# Shaping a minibinder against a Clostridium helix-turn-helix protein

Our target is a helix-turn-helix domain protein from Clostridium.

Target sequence: MKKGEKLRLLRENKKLTREALGNEINYSPQMIYKIEVGEKEPSLKFLNTVIKYFEVPVSFFIDEVFDELFNDIRSKDLEDIIINKADLEYRGKILSREEREFILDSINKSLELYYKHININK

Starting minibinder: SRKLIRYARQYNSLRRMAMSNGEYDALDIALLILLVKQAVEKEIKETKEGSPENIGFKRLMKELKELQKIAEKLEEKQQEERERRRRQ

Structure prediction before any mutation:
């Protein structure tokens, strides 16, 4: 997934128009559109602003080809892996965004039930 | 410390990538440098002020900041070249 496609994912998940996002991060909607469709490469300053605004790890925008070189400093947070890792596979099939969101919701519900069970048995 | 050695090796790899005459996308290099900087910043905060490890991480941070400047200049140059080619 290219950096612009990842930006579009973040913006749409927050249900923001390009104009609304642009007002928040001080970039024109035209610039955001060009970056999202791959017409213009984002600057580091732009990506750093997006990383801070959406509260995602820097690794969200790093190509997975570099995973082996830098895997010891990448996030180990399960939510980050499920939602943000490009081309995440289960049994040889790349998981869609919808499948990843469903899996994460199921994990959250399971952990909530588990923690209730532990608290009851205290 | 094993972490200091590991991060120093990552710095050296990034320096070589930046000097590889365009083999790597400069934006990717700059993001990787930012990632290592965040890891080293955490170690500076978590090590005792003035300890050998703390001093080593602070020295590495200085080198990472200088490399970041180089990578950002390279990124700007690569973006200008892409814009020029697109207009042709």
């Amino acid at each position: 997934m290219k950096k612009g496609e990842k930006l579009r994912l973040l913006r749409e998940n927050k249900k923001l128009t390009r104009e609304a996002l642009g007002n928040e991060i001080n970039y024109s909607p035209q610039m955001i559109y060009k970056i999202e469709v791959g017409e213009k490469e984002p600057s580091l300053k732009f990506l750093n602003t997006v990383i801070k605004y959406f509260e995602v790890p820097v690794s969200f925008f790093i190509d997975e080809v570099f995973d082996e070189l830098f895997n010891d400093i990448r996030s180990k947070d399960l939510e980050d892996i499920i939602i943000n890792k490009a081309d995440l596979e289960y049994r040889g099939k790349i998981l869609s965004r919808e499948e990843r969101e469903f899996i994460l919701d199921s994990i959250n519900k399971s952990l909530e039930l588990y923690y209730k069970h532990i608290n009851i048995n205290k | 410390s094993r972490k200091l050695i590991r991060y120093a090796r990552q710095y050296n790899s990034l320096r070589r990538m930046a000097m590889s005459n365009g083999e790597y996308d400069a934006l990717d290099i700059a993001l990787l440098i930012l990632l290592v900087k965040q890891a080293v910043e955490k170690e500076i905060k978590e090590t005792k002020e003035g300890s050998p490890e703390n001093i080593g991480f602070k020295r590495l941070m200085k080198e990472l900041k200088e490399l970041q400047k180089i990578a950002e200049k390279l990124e700007e140059k690569q973006q200008e070249e892409r814009e020029r080619r697109r207009r042709q």

Nobody has measured binding here; every structure and outcome we discuss is a computed prediction.

## Round 1: Q38H

We begin with Q38H, and against the starting design, our first template, the prediction reads as a tie. Position 38, on the binder's second helix, only grazes the target's Val58, whether it holds glutamine or histidine. It probably lies too far out to matter much, so we keep glutamine.

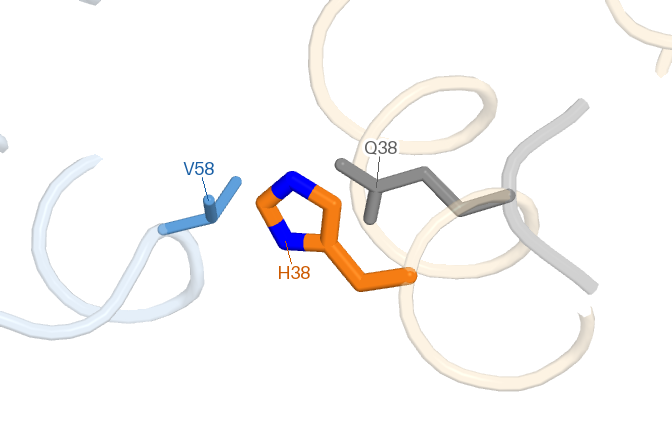
Q38H beside the target's Val58, with the old side chain in gray, the new one in orange and target residues in blue. In every panel, a dashed line is a polar contact in that particular model; the text follows the consensus of the predictions, so the two can differ.

## Round 2: L34M

The binder bearing L34M is predicted to engage the target about as tightly as the template does. On helix 2, Leu34 rests against the target's Val58, and the longer methionine also reaches Asn48. The binder's Glu75 picks up a hydrogen bond to the backbone of target Leu44. These additions bring no clear benefit, and leucine stays.

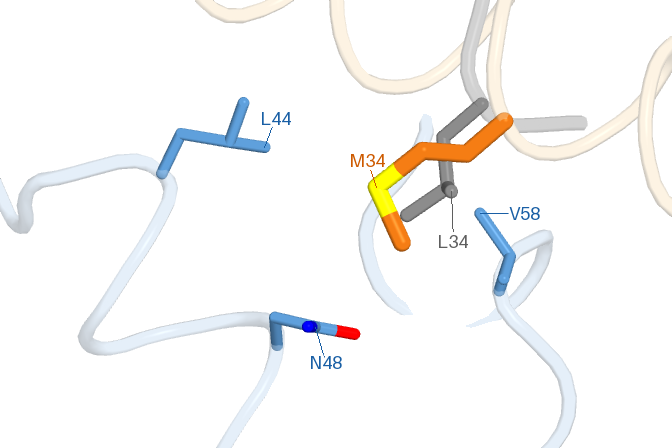
L34M with target residues Leu44, Asn48 and Val58.

## Round 3: A30G

For predicted binding, A30G is severely detrimental. Ala30, on helix 2, sets its methyl group against the target's Leu44, whereas the glycine variant cannot be placed on the target with confidence. Glycine removes that methyl and tends to loosen helices, and either effect could be responsible. We keep alanine.

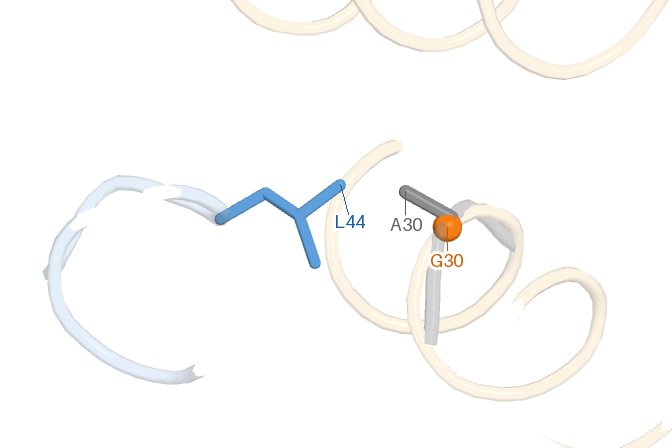
A30G, laid onto the template's pose, with the target's Leu44.

## Round 4: L32F

The computed binding call for L32F is a loss. Leucine and phenylalanine at this helix 2 position meet the same target residues, Ile62, Phe66 and Phe70. The pose shifts, though: on the binder's first helix, Ser13 and Met17 gain Phe70, while Arg6 and Tyr7 let go of the target's Asp72 and Ile73. Perhaps the ring is awkward to accommodate. The template is unchanged.

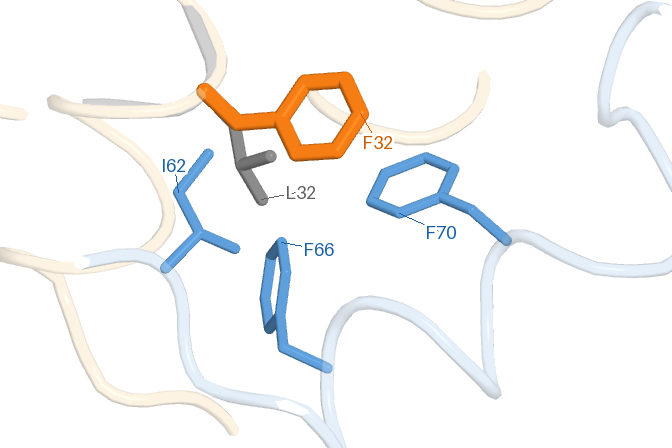
L32F with target residues Ile62, Phe66 and Phe70, the old binder laid onto the new pose.

## Round 5: D28E

Set D28E against the template, and the prediction comes out better. Asp28, on helix 2, forms a salt bridge with the target's Lys3 and touches Phe66. Glutamate keeps both, and also lies against target Asp63 and hydrogen-bonds to its backbone, so the extra methylene seems to supply useful reach.

Helix 1 rearranges too. Its Arg6 and Tyr7 lose their partners, while Arg9 pairs with the target's Asp77 and Glu79. Glu28 goes into the template.

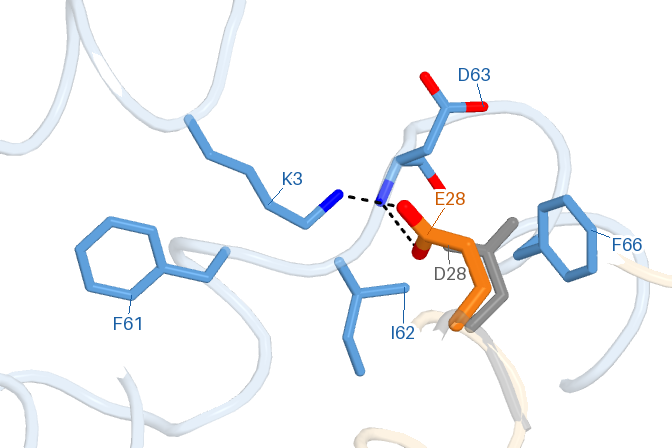
D28E with target residues Lys3, Phe61, Ile62, Asp63 and Phe66, the old binder laid onto the new pose.

## Round 6: L35E

With L35E, the binder is expected to hold the target more tightly than the template does. Leu35, on helix 2, contacts the target's Val58 and Phe70. Glutamate keeps Val58, gives up Phe70 and forms a salt bridge with Arg74. We can infer that this spot suits a side chain with a nonpolar stem and a charged tip. Elsewhere, the binder's Glu75 gains the backbone hydrogen bond to Leu44, and Arg9 loses its bridge to Glu79. We carry Glu35 forward.

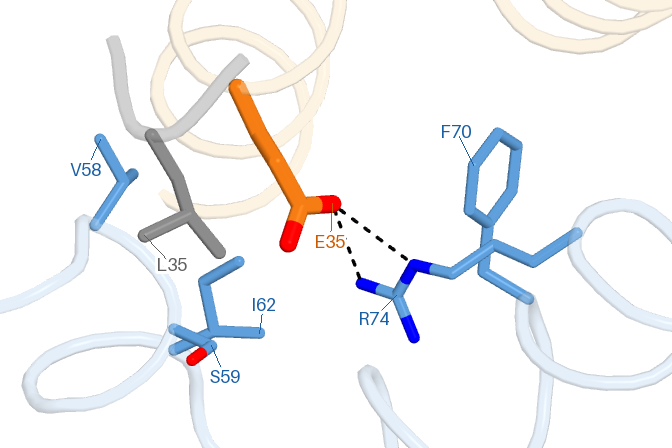
L35E with target residues Val58, Ser59, Ile62, Phe70 and Arg74.

## Round 7: E72L

As far as modelled binding goes, E72L is neutral. The binder's Glu72, on helix 3, leans on the target's Leu44, and leucine does likewise, although Glu75 loses its hydrogen bond. Glutamate's methylenes apparently provide enough nonpolar surface already, so it stays.

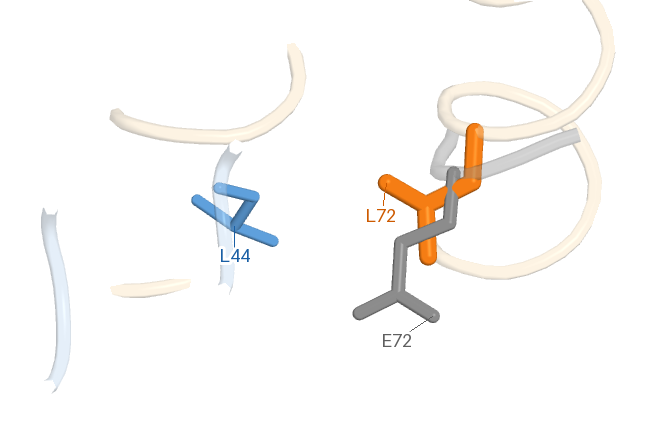
E72L beside the target's Leu44.

## Round 8: L27F

We score L27F as a predicted loss in binding. Leu27, early in helix 2, nestles among the target's Lys3, Glu41, Leu44 and Leu47. Phenylalanine trades Glu41 for Ser43, while the binder's Leu31 loses target Phe61 and Glu75 loses its hydrogen bond. The ring may be too bulky to sit here without disturbing its neighbours. Leucine remains.

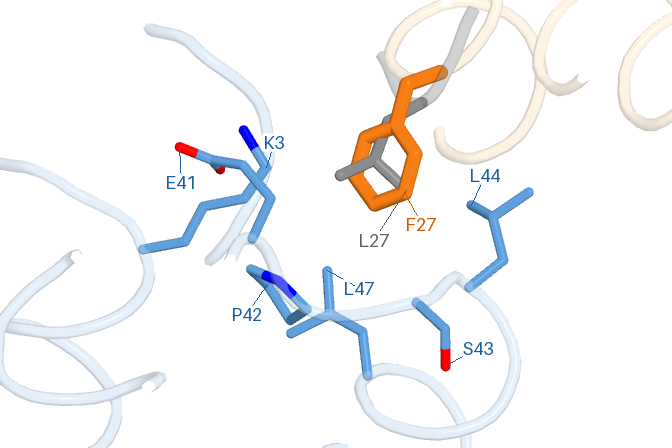
L27F with target residues Lys3, Glu41, Pro42, Ser43, Leu44 and Leu47.

## Round 9: E35Y

For E35Y versus the template, the prediction is far worse. Tyrosine still touches the target's Val58 but forfeits the salt bridge to Arg74. The binder's Glu75 loses its hydrogen bond, and Glu28 comes close to the like charge of target Asp63. A large neutral ring seems a poor substitute for the flexible acid, which we retain.

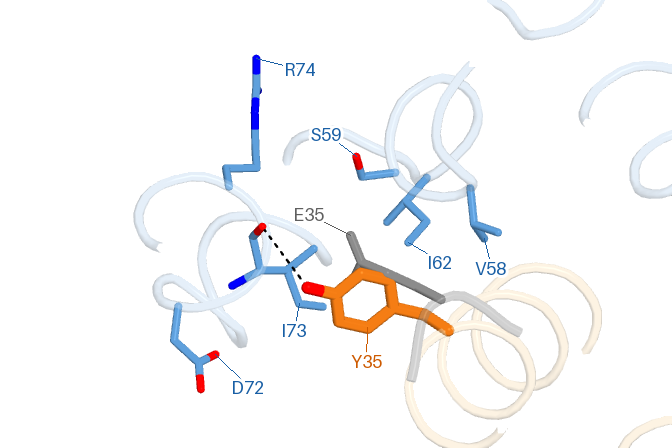
E35Y with target residues Val58, Ser59, Ile62, Asp72, Ile73 and Arg74.

## Round 10: L32K

The binder carrying L32K is predicted to grip the target more firmly than the template does. Lysine gives up leucine's contacts with the target's Ile62 and Phe66, keeps Phe70, and adds a salt bridge with Asp67. Meanwhile, the binder's Ile29 takes up Phe66 and Met17 reaches Ile73.

Recall that phenylalanine fared poorly here. Together, these results suggest that position 32 profits more from a slender chain ending in a positive charge than from hydrophobic bulk. Lys32 joins the template.

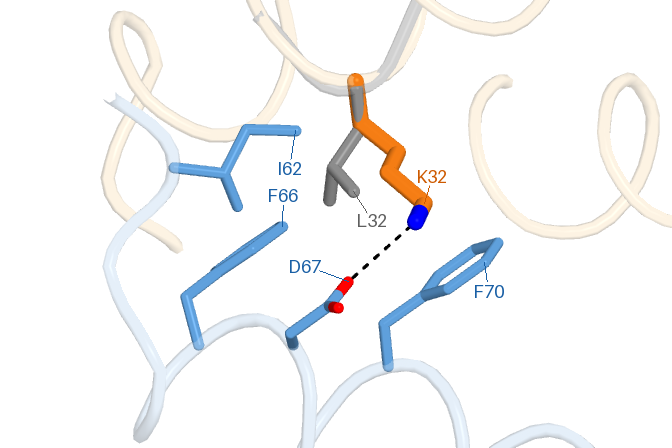
L32K with target residues Ile62, Phe66, Asp67 and Phe70, the old binder laid onto the new pose.

## Round 11: E35Y

On this updated template, E35Y is detrimental to predicted binding. Glu35 now lies against the target's Val58 and Ile62, with no bridge to Arg74. Tyrosine keeps only Val58, and the binder's Leu34 loses Asn48. So the salt bridge cannot be the whole reason glutamate outperforms tyrosine; shape probably matters too. Glu35 stays.

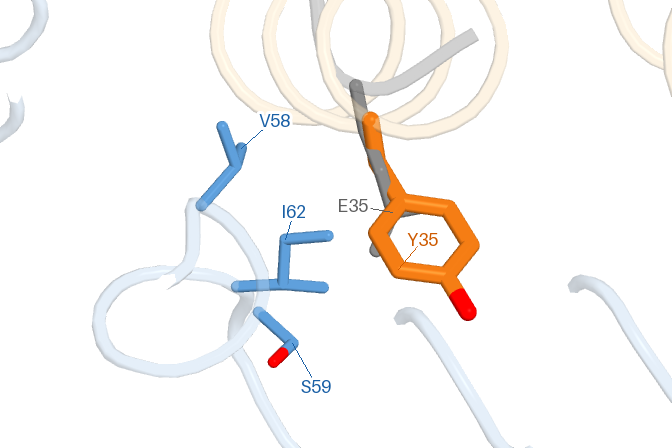
E35Y with target residues Val58, Ser59 and Ile62.

## Round 12: L27T

The computed verdict on L27T is a heavy loss. Leucine spans the target's Lys3, Glu41, Leu44 and Leu47, but with threonine no reliable pose emerges. Threonine is shorter, more polar and less comfortable in a helix. Taken with phenylalanine, it suggests that this site needs hydrophobic filling of about leucine's size, and we keep Leu27.

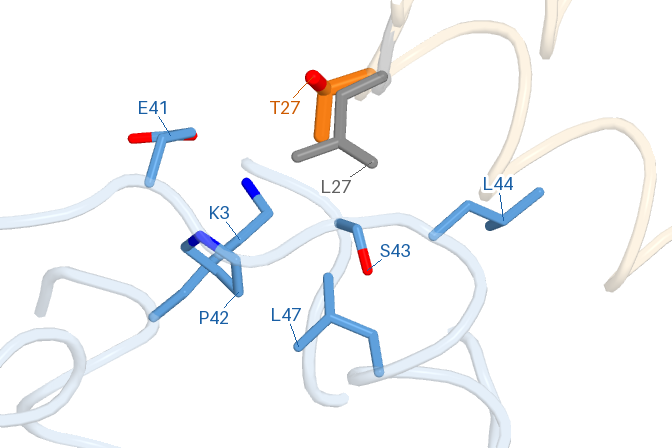
L27T, laid onto the template's pose, with target residues Lys3, Glu41, Pro42, Ser43, Leu44 and Leu47.

## Round 13: L31M+K32L

Compare L31M+K32L with the template, and the prediction is much worse. On helix 2, Leu31 sits among the target's Leu44, Leu47, Val58 and Phe61; methionine drops Leu44 and adds Ile62. Restoring leucine at 32 keeps Phe70 and regains Ile62, but sacrifices the bridge to Asp67. Undoing the lysine probably contributes, given round 10, though we cannot isolate methionine's share. We adopt neither replacement.

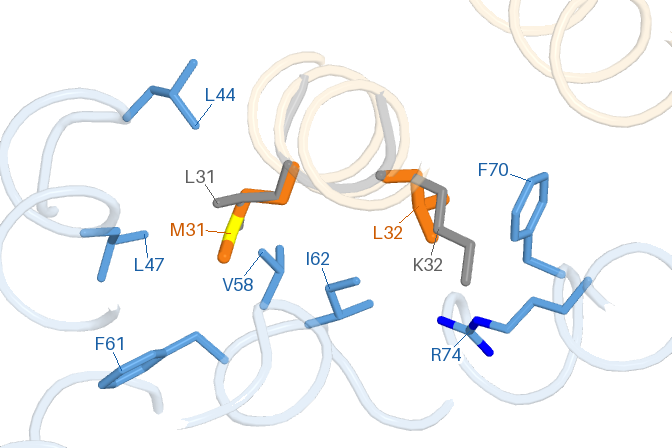
L31M+K32L with target residues Leu44, Leu47, Val58, Phe61, Ile62, Phe70 and Arg74, the old binder laid onto the new pose.

## Round 14: A30G+Q68Y

The binder bearing A30G+Q68Y is expected to engage the target more tightly than the template does. Around the target's Leu44, the two positions swap roles. Gly30 barely reaches it, where alanine made proper contact, while on helix 3, Tyr68 settles against it, where glutamine only brushed past. The binder's Leu31 also gains Ile62, Glu75 gains Ser43, and Arg82 forms a salt bridge with Glu41.

Remember that A30G alone was very damaging on the starting design. Perhaps tyrosine makes up for the missing methyl, or glycine makes room for the ring. But the template has changed since then, and Q68Y is never tested alone, so the credit goes to the pair. Both enter the template.

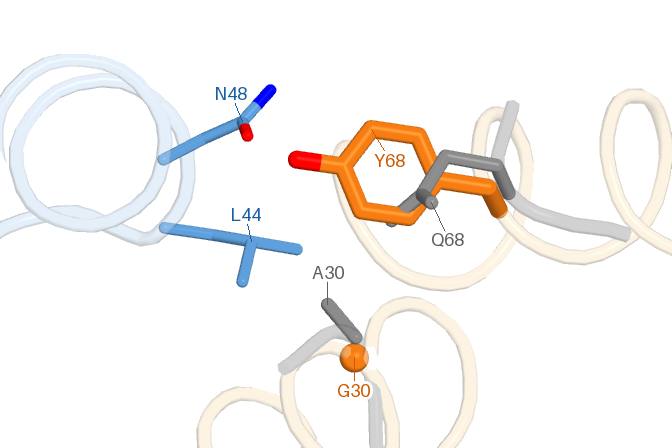
A30G+Q68Y with target residues Leu44 and Asn48.

## Round 15: Y11K+K42R

For predicted binding, Y11K+K42R makes little difference. Position 11 on helix 1 and position 42 on helix 2 have no lasting contact with the target, before or after, which probably explains the tie. The template stands.

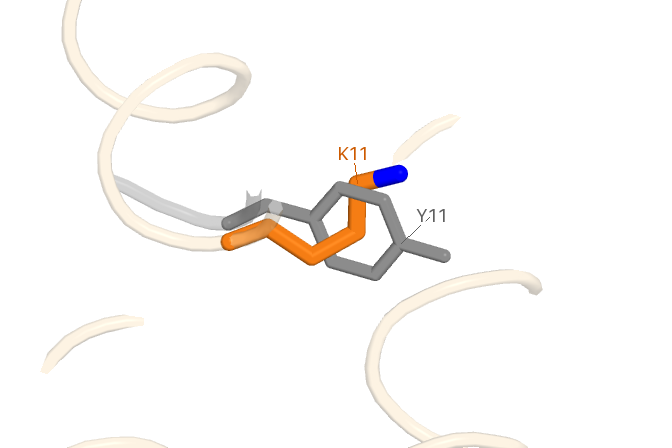
Y11K, with no target residue close enough to be drawn.

## Round 16: K42R+E43Q

The modelled binding call for K42R+E43Q is essentially no change. Neither helix 2 position touches the target consistently with either side chain. The binder's Arg9 exchanges target Glu79 for Asn84, and Ser13 gains Arg74, to no evident advantage. We leave both replacements out.

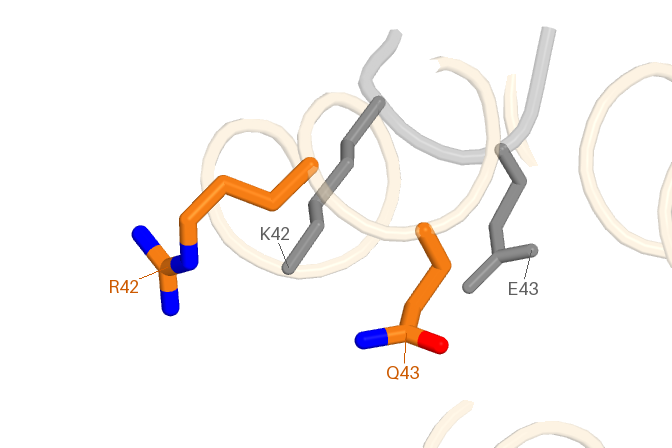
K42R+E43Q, with no target residue close enough to be drawn.

## The resulting design

Our best design comes from round 14 and carries D28E+A30G+L32K+L35E+Q68Y. It is predicted to bind far better than the starting design, with a confidently modelled interface.

Final sequence: SRKLIRYARQYNSLRRMAMSNGEYDALEIGLKILEVKQAVEKEIKETKEGSPENIGFKRLMKELKELYKIAEKLEEKQQEERERRRRQ

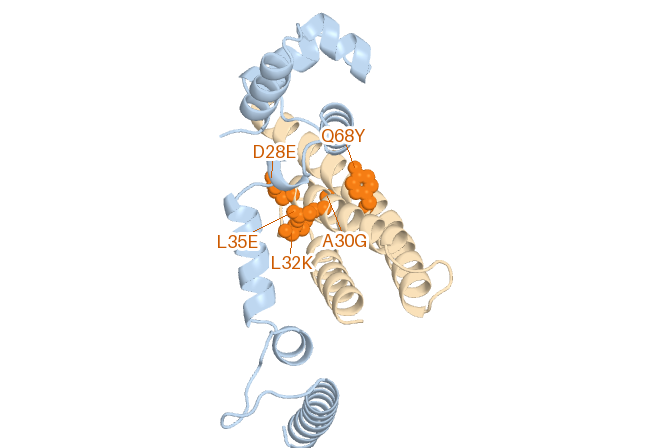
The whole final complex, with the target in pale blue, the binder in pale orange and side chains that differ from the start as orange spheres.

## What this target wants

The predictions favor a hydrophobic core on the binder's second helix. Leu27 and Leu31 share the target's Leu44 and Leu47, with Leu31 extending to Val58, Phe61 and Ile62. Beside them, position 34 accepts leucine or methionine. Helix 3 covers Leu44 with Tyr68, favored together with Gly30, and with glutamate or leucine at 72. Helix 1 lays Leu14 and Met17 on the target's Phe70, although those positions go untested.

Around that core, the predictions favor long, flexible, charged side chains: Glu28 for the target's Lys3 and the backbone of Asp63, Lys32 for Asp67 and Phe70, and Glu35 along Val58 and Ile62. Glu28 and Glu35 end up near like charges, Asp63 and Asp67 respectively, so charge pairing is only part of the story.

They argue against phenylalanine at 27 or 32, tyrosine at 35, threonine at 27, and glycine at 30 without a partner such as Tyr68. The replacements tried at 11, 38, 42 and 43 offer little either way.